Nanobody variants against a Calditrichota ferredoxin

The target was ferredoxin from a Calditrichota bacterium.

Target sequence: MDPASFYYYFKIVMKKFNVTLILPDEKQYTLQVPEDQHILDIALKAGIDLPYSCLQGWCLSCAAKIIRGTINQEDSLRYFEEDRKEGFALLCTGKPESDLVLRTHANEEMRNSRQKLKLPHPKGKWGH

Starting nanobody, numbered sequentially along the chain: EVQLVESGGGLVQAGGSLRLSCVASGITLDDNYVAWYRQPPGNERDWVATILDDDTYYADSVKGRFTVSRDNAKNTLYLQMNSLEPEDTATYYCWDADDAIWGQGTLVTVSS

This is the structural model for those sequences.
């Protein structure tokens, strides 16, 4: 097997998932997101206007609510198991582990969840 | 009034060093997340370095060359930049996550 054929085979085995984003105006976009890519990056390259700031998985600007599916958050500086149990994702550091349905613009909801659970959260007001 | 003021930028030869400062007023930089970002000419703003709580984090492109630190008594965030490269040319900004504010920036130009 020549090296070029091996490279091509490896490349096509990489899983991709359908990620559906539901925006506040109920518009929906479905993206093909490779399992090793951040959802926010793919969405922005596709021209979808989504909020973000720190890009490091802390400030919650990119928060979304998980409607269906599972998401890898290992790249996030601060993502807690409680966030997962409450159904939140951070898009800037999130990678799909399955097909996903996400409701975007959930930063205030996620911040409120962190406050109720007494978890570390941004102290100031966001979005102003 | 709340302000972040960056300083310490300038023109430097490749291989040189600079120390940037960000002095805060009206807010306290002992917050959970404070960071340096940079915007190269004609490009998007990129993350450089973060202090989150007592931990430090760096972009791969600056690891081993840059050091972020904070002096809470002086309400100041620092970025020590060593072994500078032309690719480090950018306007450098400090950012405080809790108040979601940016400074005005300080220009660093690295010549070959």
């Amino acid at each position: 097997m020549d090296p070029a054929s091996f490279y091509y085979y490896f490349k096509i085995v990489m899983k991709k998932f359908n990620v559906t984003l539901i925006l506040p105006d109920e518009k929906q976009y479905t993206l093909q997101v490779p399992e090793d890519q951040h959802i926010l990056d793919i969405a922005l390259k596709a021209g979808i206007d989504l909020p973000y700031s720190c890009l490091q998985g802390w400030c919650l600007s990119c928060a979304a609510k998980i409607i269906r599916g599972t998401i890898n958050q290992e790249d996030s500086l601060r993502y807690f198991e409680e966030d997962r149990k409450e159904g939140f994702a951070l898009l800037c550091t999130g990678k799909p582990e399955s097909d996903l349905v996400l409701r975007t613009h959930a930063n205030e909801e996620m911040r409120n969840s962190r406050q109720k659970l007494k978890l570390p959260h941004p102290k100031g007001k966001w979005g102003h | 009034e709340v302000q972040l003021v960056e300083s310490g930028g300038g023109l430097v030869q490749a291989g040189g060093s600079l120390r940037l400062s960000c002095v805060a007023s009206g807010i306290t930089l002992d917050d959970n997340y404070v960071a340096w970002y940079r915007q190269p000419p004609g490009n998007e703003r990129d993350w450089v370095a973060t202090i989150l709580d007592d931990d430090t984090y760096y972009a791969d492109s600056v690891k081993g060359r840059f050091t972020v630190s904070r002096d809470n008594a002086k309400n100041t965030l620092y970025l020590q930049m060593n072994s500078l490269e032309p690719e480090d040319t950018a306007t450098y900004y400090c950012w405080d996550a809790d108040d979601a504010i940016w400074g005005q920036g300080t220009l660093v130009t690295v010549s070959s």

All structures and outcomes here were computed, and none was measured by experiment.

The first variant combined L52G and D98A. In the binder's CDR2, Leu52 had rested against target Trp58, Leu77 and Arg78, while CDR3 Asp98 had hydrogen-bonded to the backbone of target Lys123 and Gly124. Judged against the starting design, the pair diminished predicted binding. The complex could not be modelled reliably, and either shortened side chain may have been responsible.

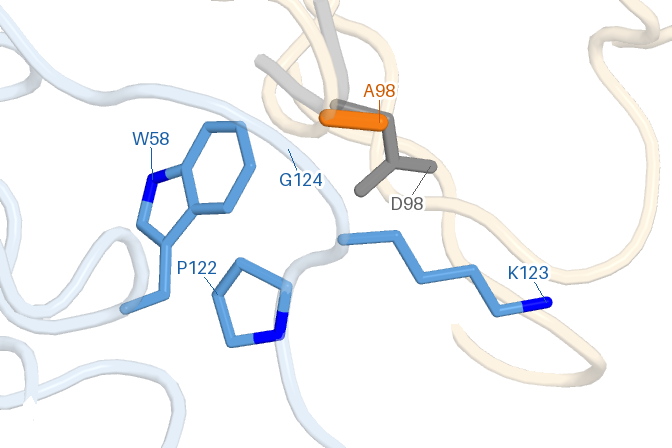
D98A near target Trp58, Lys123 and Gly124, with the old side chain gray, the new one orange and target residues blue. The close-ups each come from a single predicted structure, whose polar contacts are dashed; only those that persist from model to model count as bonds in the text.

L52R and A100S replaced the same leucine and CDR3 Ala100, which had touched target Trp126. Predicted binding deteriorated relative to the starting design. No dependable binding geometry emerged. A positive charge beside target Arg78 could be unfavorable, although the serine's effect could not be separated.

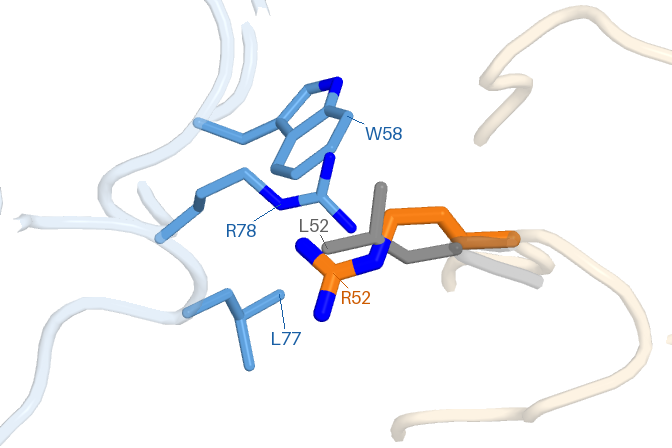
L52R near target Trp58, Leu77 and Arg78.

D98Q alone altered the binder aspartate that lay along target Lys123 and Gly124. Compared with the starting design, this variant showed a loss of predicted affinity. Its placement was uncertain, leaving no contacts to explain the result.

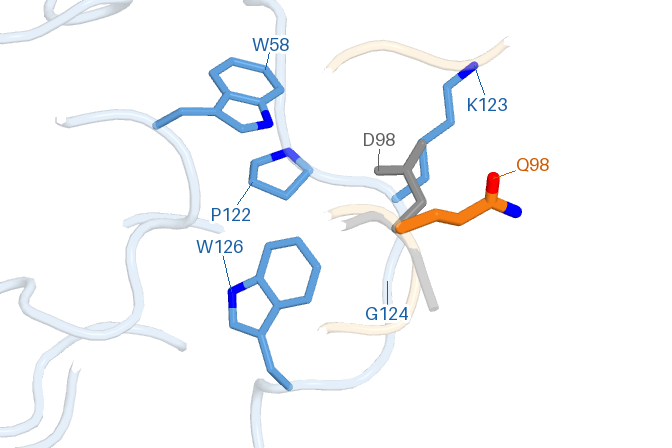
D98Q near target Trp58, Pro122, Lys123 and Gly124.

Y57R and W95H changed CDR2 Tyr57, which had leaned on target Leu77, and CDR3 Trp95, which had covered target Ser53 and Cys54. The verdict was improved predicted binding, and both mutations were carried forward. Arg57 kept the Leu77 contact and hydrogen-bonded to the backbone of target Gln56, Asp75 and Ser76, while His95 hydrogen-bonded to Ser53. Binder Tyr33 also gained contacts with target Gln56 and Leu77. The new side chains probably suited the polar groups exposed on these loops, though neither was tested alone.

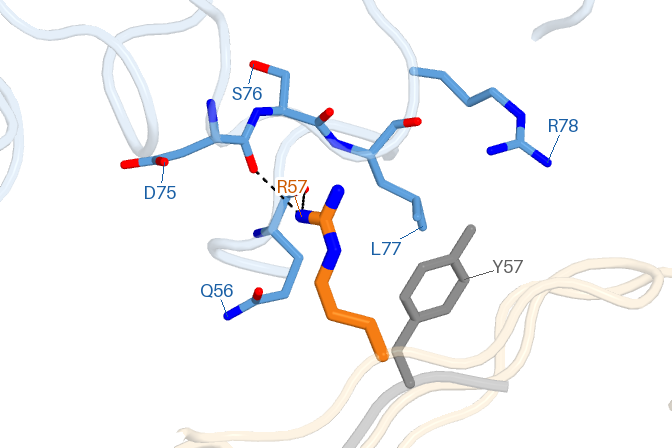
Y57R near target Gln56, Asp75, Ser76 and Leu77.

T28W enlarged a CDR1 threonine that had no consistent contact with the target. Judged against the best design so far, it left predicted binding essentially unchanged and was not kept. The tryptophan found no lasting partner either, presumably because it lay too far away.

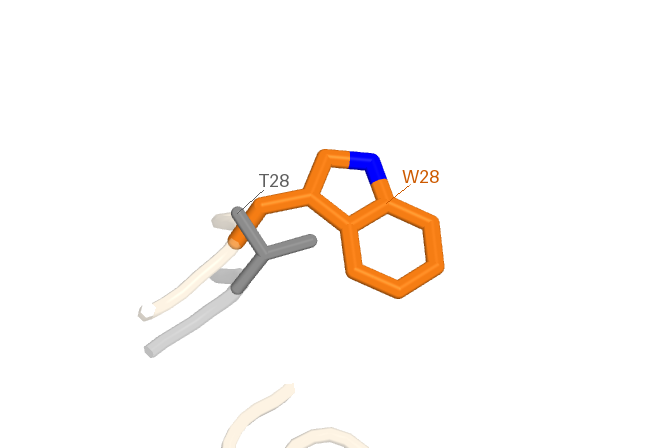
T28W, with no target residue close enough to be drawn.

D98Y replaced binder Asp98, which now hydrogen-bonded to target Trp58 and, through its backbone, to Gly124. Predicted binding held about steady, and the aspartate stayed. The tyrosine lay against target Pro122, Lys123 and Gly124, and binder Val2, Ile27 and Asp31 gained contacts with target lysines, but binder His95 lost its bond to Ser53. New packing may have offset the lost hydrogen bonds, so an acid was apparently not essential here.

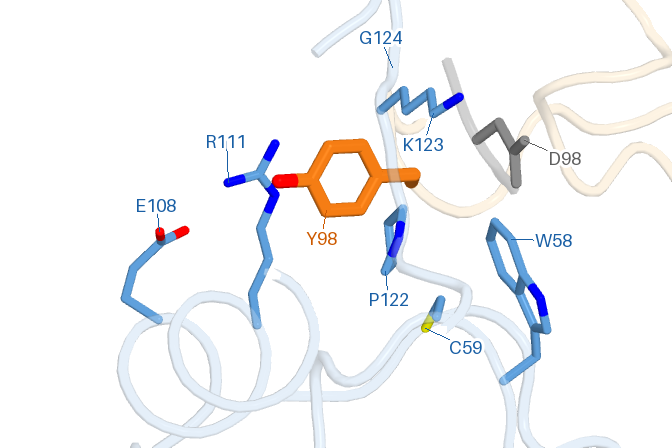
D98Y near target Trp58, Pro122, Lys123 and Gly124.

A97W put a large ring in place of CDR3 Ala97, which had only grazed target Cys54 and Cys59. Compared with the best design so far, the variant lost predicted affinity. The model settled on no clear arrangement, possibly because there was too little room beside the cysteines.

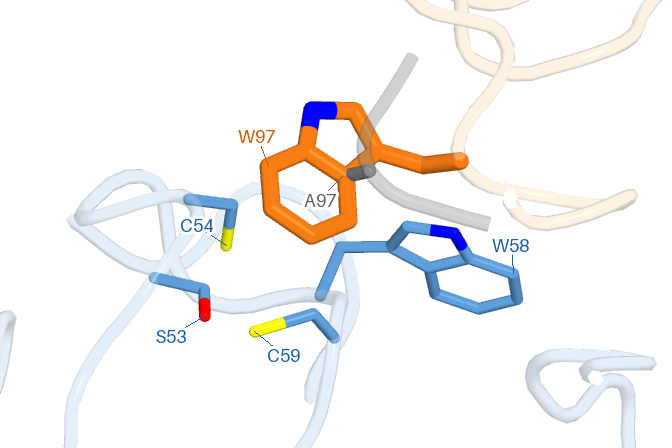
A97W near target Ser53, Cys54, Trp58 and Cys59.

L52M and D53L changed the CDR2 leucine on target Trp58, Leu77 and Arg78, along with its neighbor Asp53, which had formed a salt bridge with Arg78. The verdict was sharply reduced predicted binding. The complex was poorly defined. Leucine cannot make a salt bridge, which is a plausible cause, but the methionine may also have contributed.

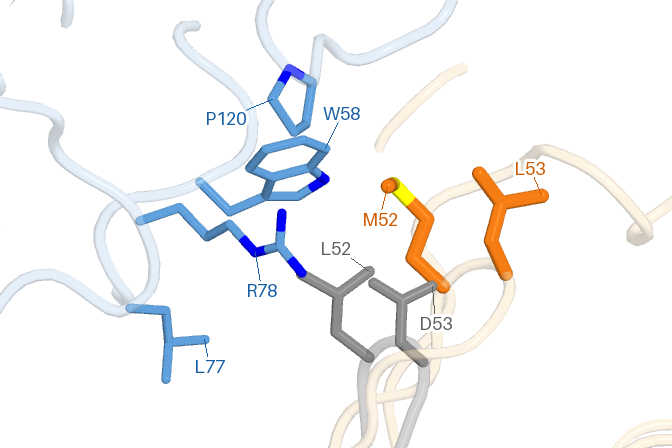
L52M and D53L near target Trp58, Leu77 and Arg78.

D55N neutralized CDR2 Asp55, the other salt-bridge partner of target Arg78. Judged against the best design so far, it greatly diminished predicted binding. No reliable structure resulted, but asparagine nearly matches aspartate in size and shape, so the missing charge was the likely reason.

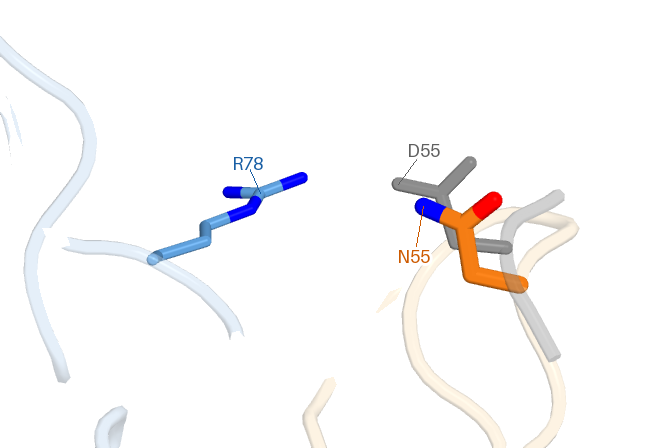
D55N near target Arg78.

D99Y replaced a CDR3 aspartate that had made no stable contact with the target. Predicted binding improved over the best design so far, and the mutation was retained. Tyr99 settled against target Lys123 and Gly124, probably helping because a flat ring can cover both a lysine's aliphatic stem and the exposed backbone of a glycine. Binder Asp30 gained a salt bridge with Lys123, and binder Tyr37 and Asp98 added packing, although Arg57 gave up its bond to target Ser76.

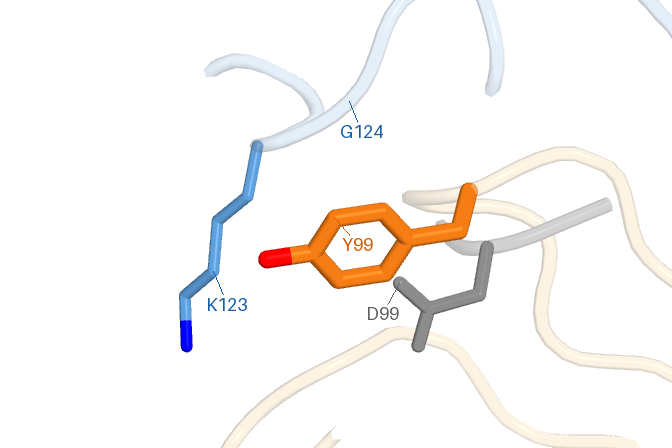
D99Y near target Lys123 and Gly124.

R57N and H95W shortened binder Arg57, which had engaged target Gln56, Asp75 and Leu77, and restored tryptophan where binder His95 had bonded to target Ser53. Compared with the best design so far, the variant showed a large loss of predicted affinity. Its position on the target was unresolved. Asparagine probably lacked arginine's reach, but the blame could not be divided between the mutations.

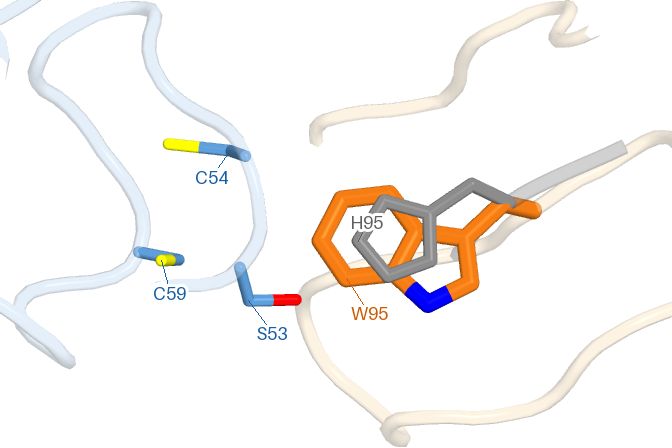
H95W near target Ser53, Cys54 and Cys59.

D98R and A100N changed binder Asp98, then in contact with target Trp58 and Pro122 through Gly124, and binder Ala100, which only brushed target Ser53. The verdict was much weaker predicted binding. No trustworthy complex was obtained. Arginine may have been repelled by target Lys123, or asparagine may have fitted poorly at position 100.

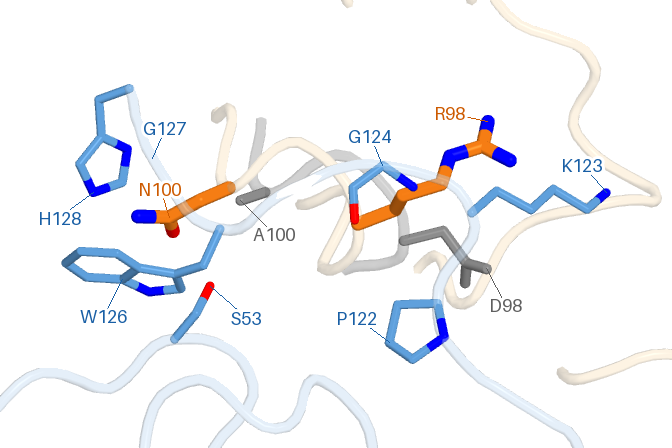
D98R and A100N laid onto the earlier design's pose, near target Ser53, Lys123, Gly124 and Trp126.

D55S and Y99N replaced a binder acid paired with target Arg78 and the binder ring lying on target Lys123 and Gly124. Judged against the best design so far, they greatly diminished predicted binding. The new contacts could not be established, but each mutation removed a feature that a single substitution had already suggested was useful.

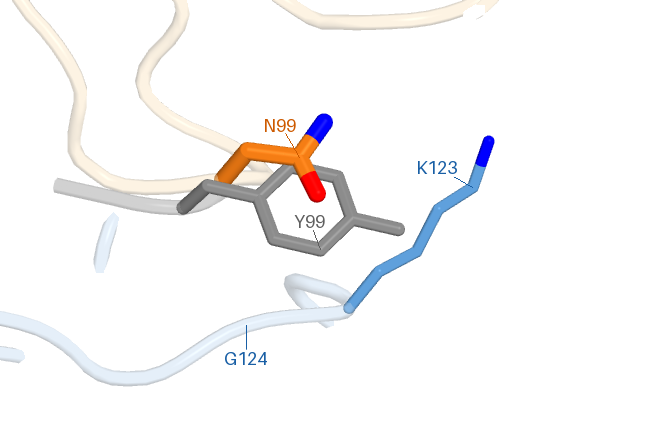
Y99N near target Lys123 and Gly124.

T50V and R57G altered CDR2 Thr50, lightly touching target Gln56 and Leu77, and binder Arg57, which bonded to target Gln56 and Asp75 and lay on Leu77. Predicted binding deteriorated relative to the best design so far. Neither new residue held a consistent contact. Losing the arginine's hydrogen bonds and packing seemed the likelier cause, though valine was not tested separately.

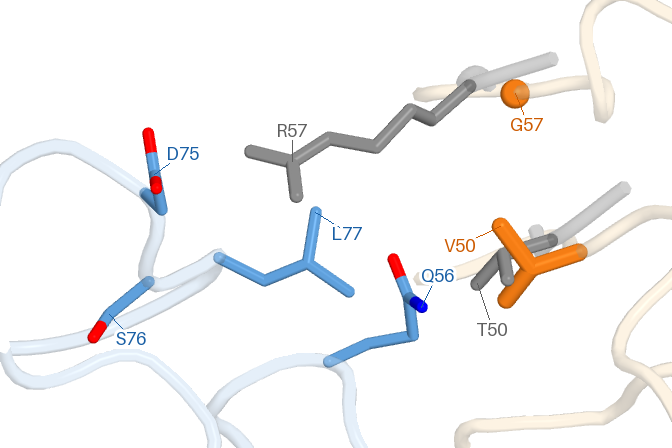
T50V and R57G near target Gln56, Asp75, Ser76 and Leu77.

A97V modestly enlarged binder Ala97, then just within reach of target Cys54, Trp58, Cys59 and Pro122. Compared with the best design so far, the variant showed a steep loss of predicted affinity. Valine pressed against Cys59, while binder Tyr37 lost its hydrogen bond and packing with Cys54, and binder Asp98 lost its packing on Trp58. As with tryptophan, the extra bulk probably kept the binder from seating closely.

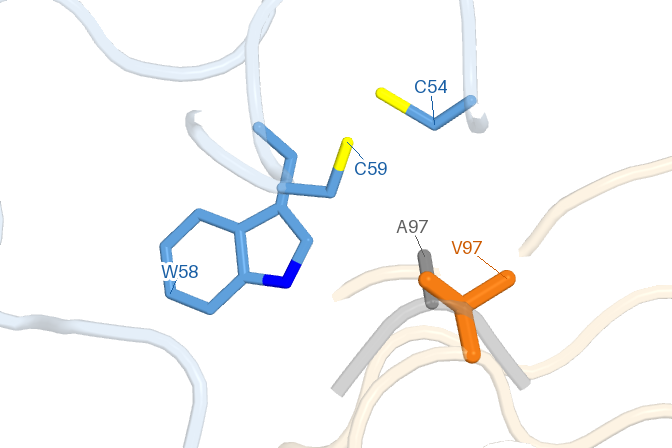
A97V near target Cys54, Trp58 and Cys59.

L52F and D53E enlarged binder Leu52, which rested on target Trp58 and Arg78, and binder Asp53, which paired with Arg78. The verdict was reduced predicted binding. Phenylalanine kept those contacts and reached target Leu77, and glutamate preserved the salt bridge. Binder Asn32 gained packing on target Lys123, while binder Asp98 lost it on Pro122. These small shifts did not explain the decline.

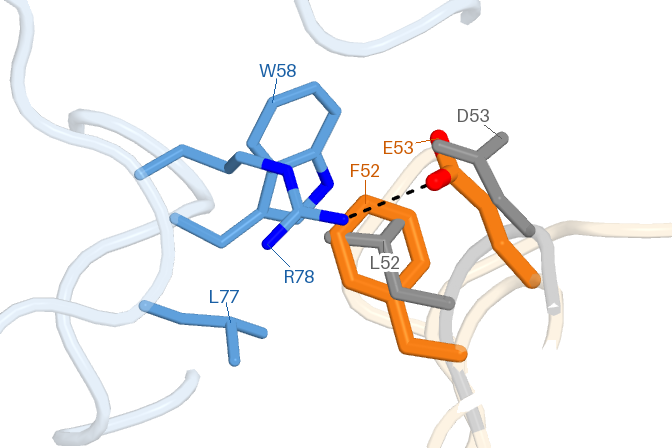
L52F and D53E near target Trp58, Leu77 and Arg78.

Y33F and A100F removed the hydroxyl from CDR1 Tyr33, which sat against target Cys54, Gln56, Trp58 and Leu77, and enlarged binder Ala100, still only skimming target Ser53. Judged against the best design so far, the pair greatly improved predicted binding, and both were kept. Phe33 preserved the tyrosine's contacts, while Phe100 spread across target Ser53, Cys59, Pro122, Gly124, Lys125 and Trp126. Binder Ala97 gained a backbone hydrogen bond to target Trp58 as Asp98 lost its own bond there. Phe100 plausibly filled an underused space between two target loops, but its share of the gain was not isolated.

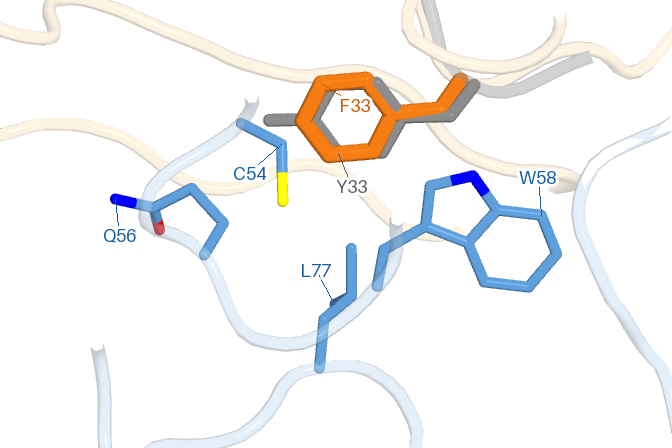
Y33F near target Cys54, Gln56, Trp58 and Leu77.

This variant was the best overall. It carried Y33F, Y57R, W95H, D99Y and A100F, had a confidently modelled interface, and was predicted to bind far better than the starting design.

Final sequence: EVQLVESGGGLVQAGGSLRLSCVASGITLDDNFVAWYRQPPGNERDWVATILDDDTRYADSVKGRFTVSRDNAKNTLYLQMNSLEPEDTATYYCHDADYFIWGQGTLVTVSS

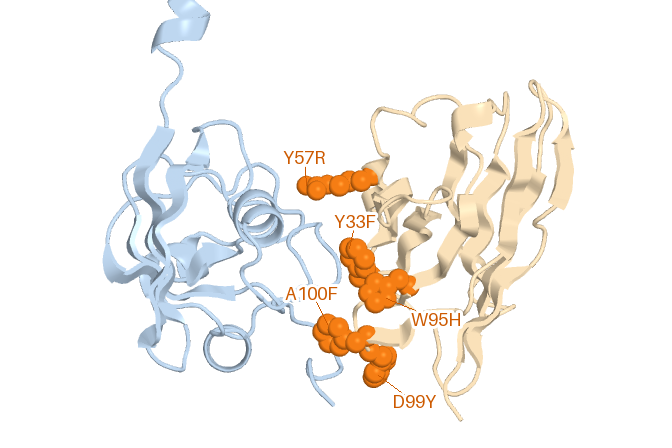
The whole final complex, with the target pale blue, the binder pale orange and the side chains that differ from the start as orange spheres.

Around target Asp75 to Arg78, the predictions favored binder aspartates at 53 and 55 facing the arginine, leucine at 52, and a long hydrogen-bond donor such as arginine at 57. Along target Ser53 to Cys59, they favored phenylalanine at binder position 33, histidine at 95 and a small alanine at 97, supported by the unchanged framework residues Tyr37 and Trp47. Against target Pro122 to Trp126, they favored aromatic rings at binder positions 99 and 100, with aspartate or tyrosine at 98 and CDR1 Asp30, Asp31 and Asn32 meeting Lys123. The preferences at 33, 52, 53, 57, 95 and 100 came only from paired mutations and are less certain.

The predictions argued most directly against neutralizing binder Asp55, enlarging Ala97 or placing glutamine at 98, and more tentatively against shortening Arg57 or setting positive charges beside target Arg78 and Lys123. Added bulk was favored where a ring could lie along the target's Pro122 to Trp126 loop, and brought no predicted benefit at the distant binder position 28.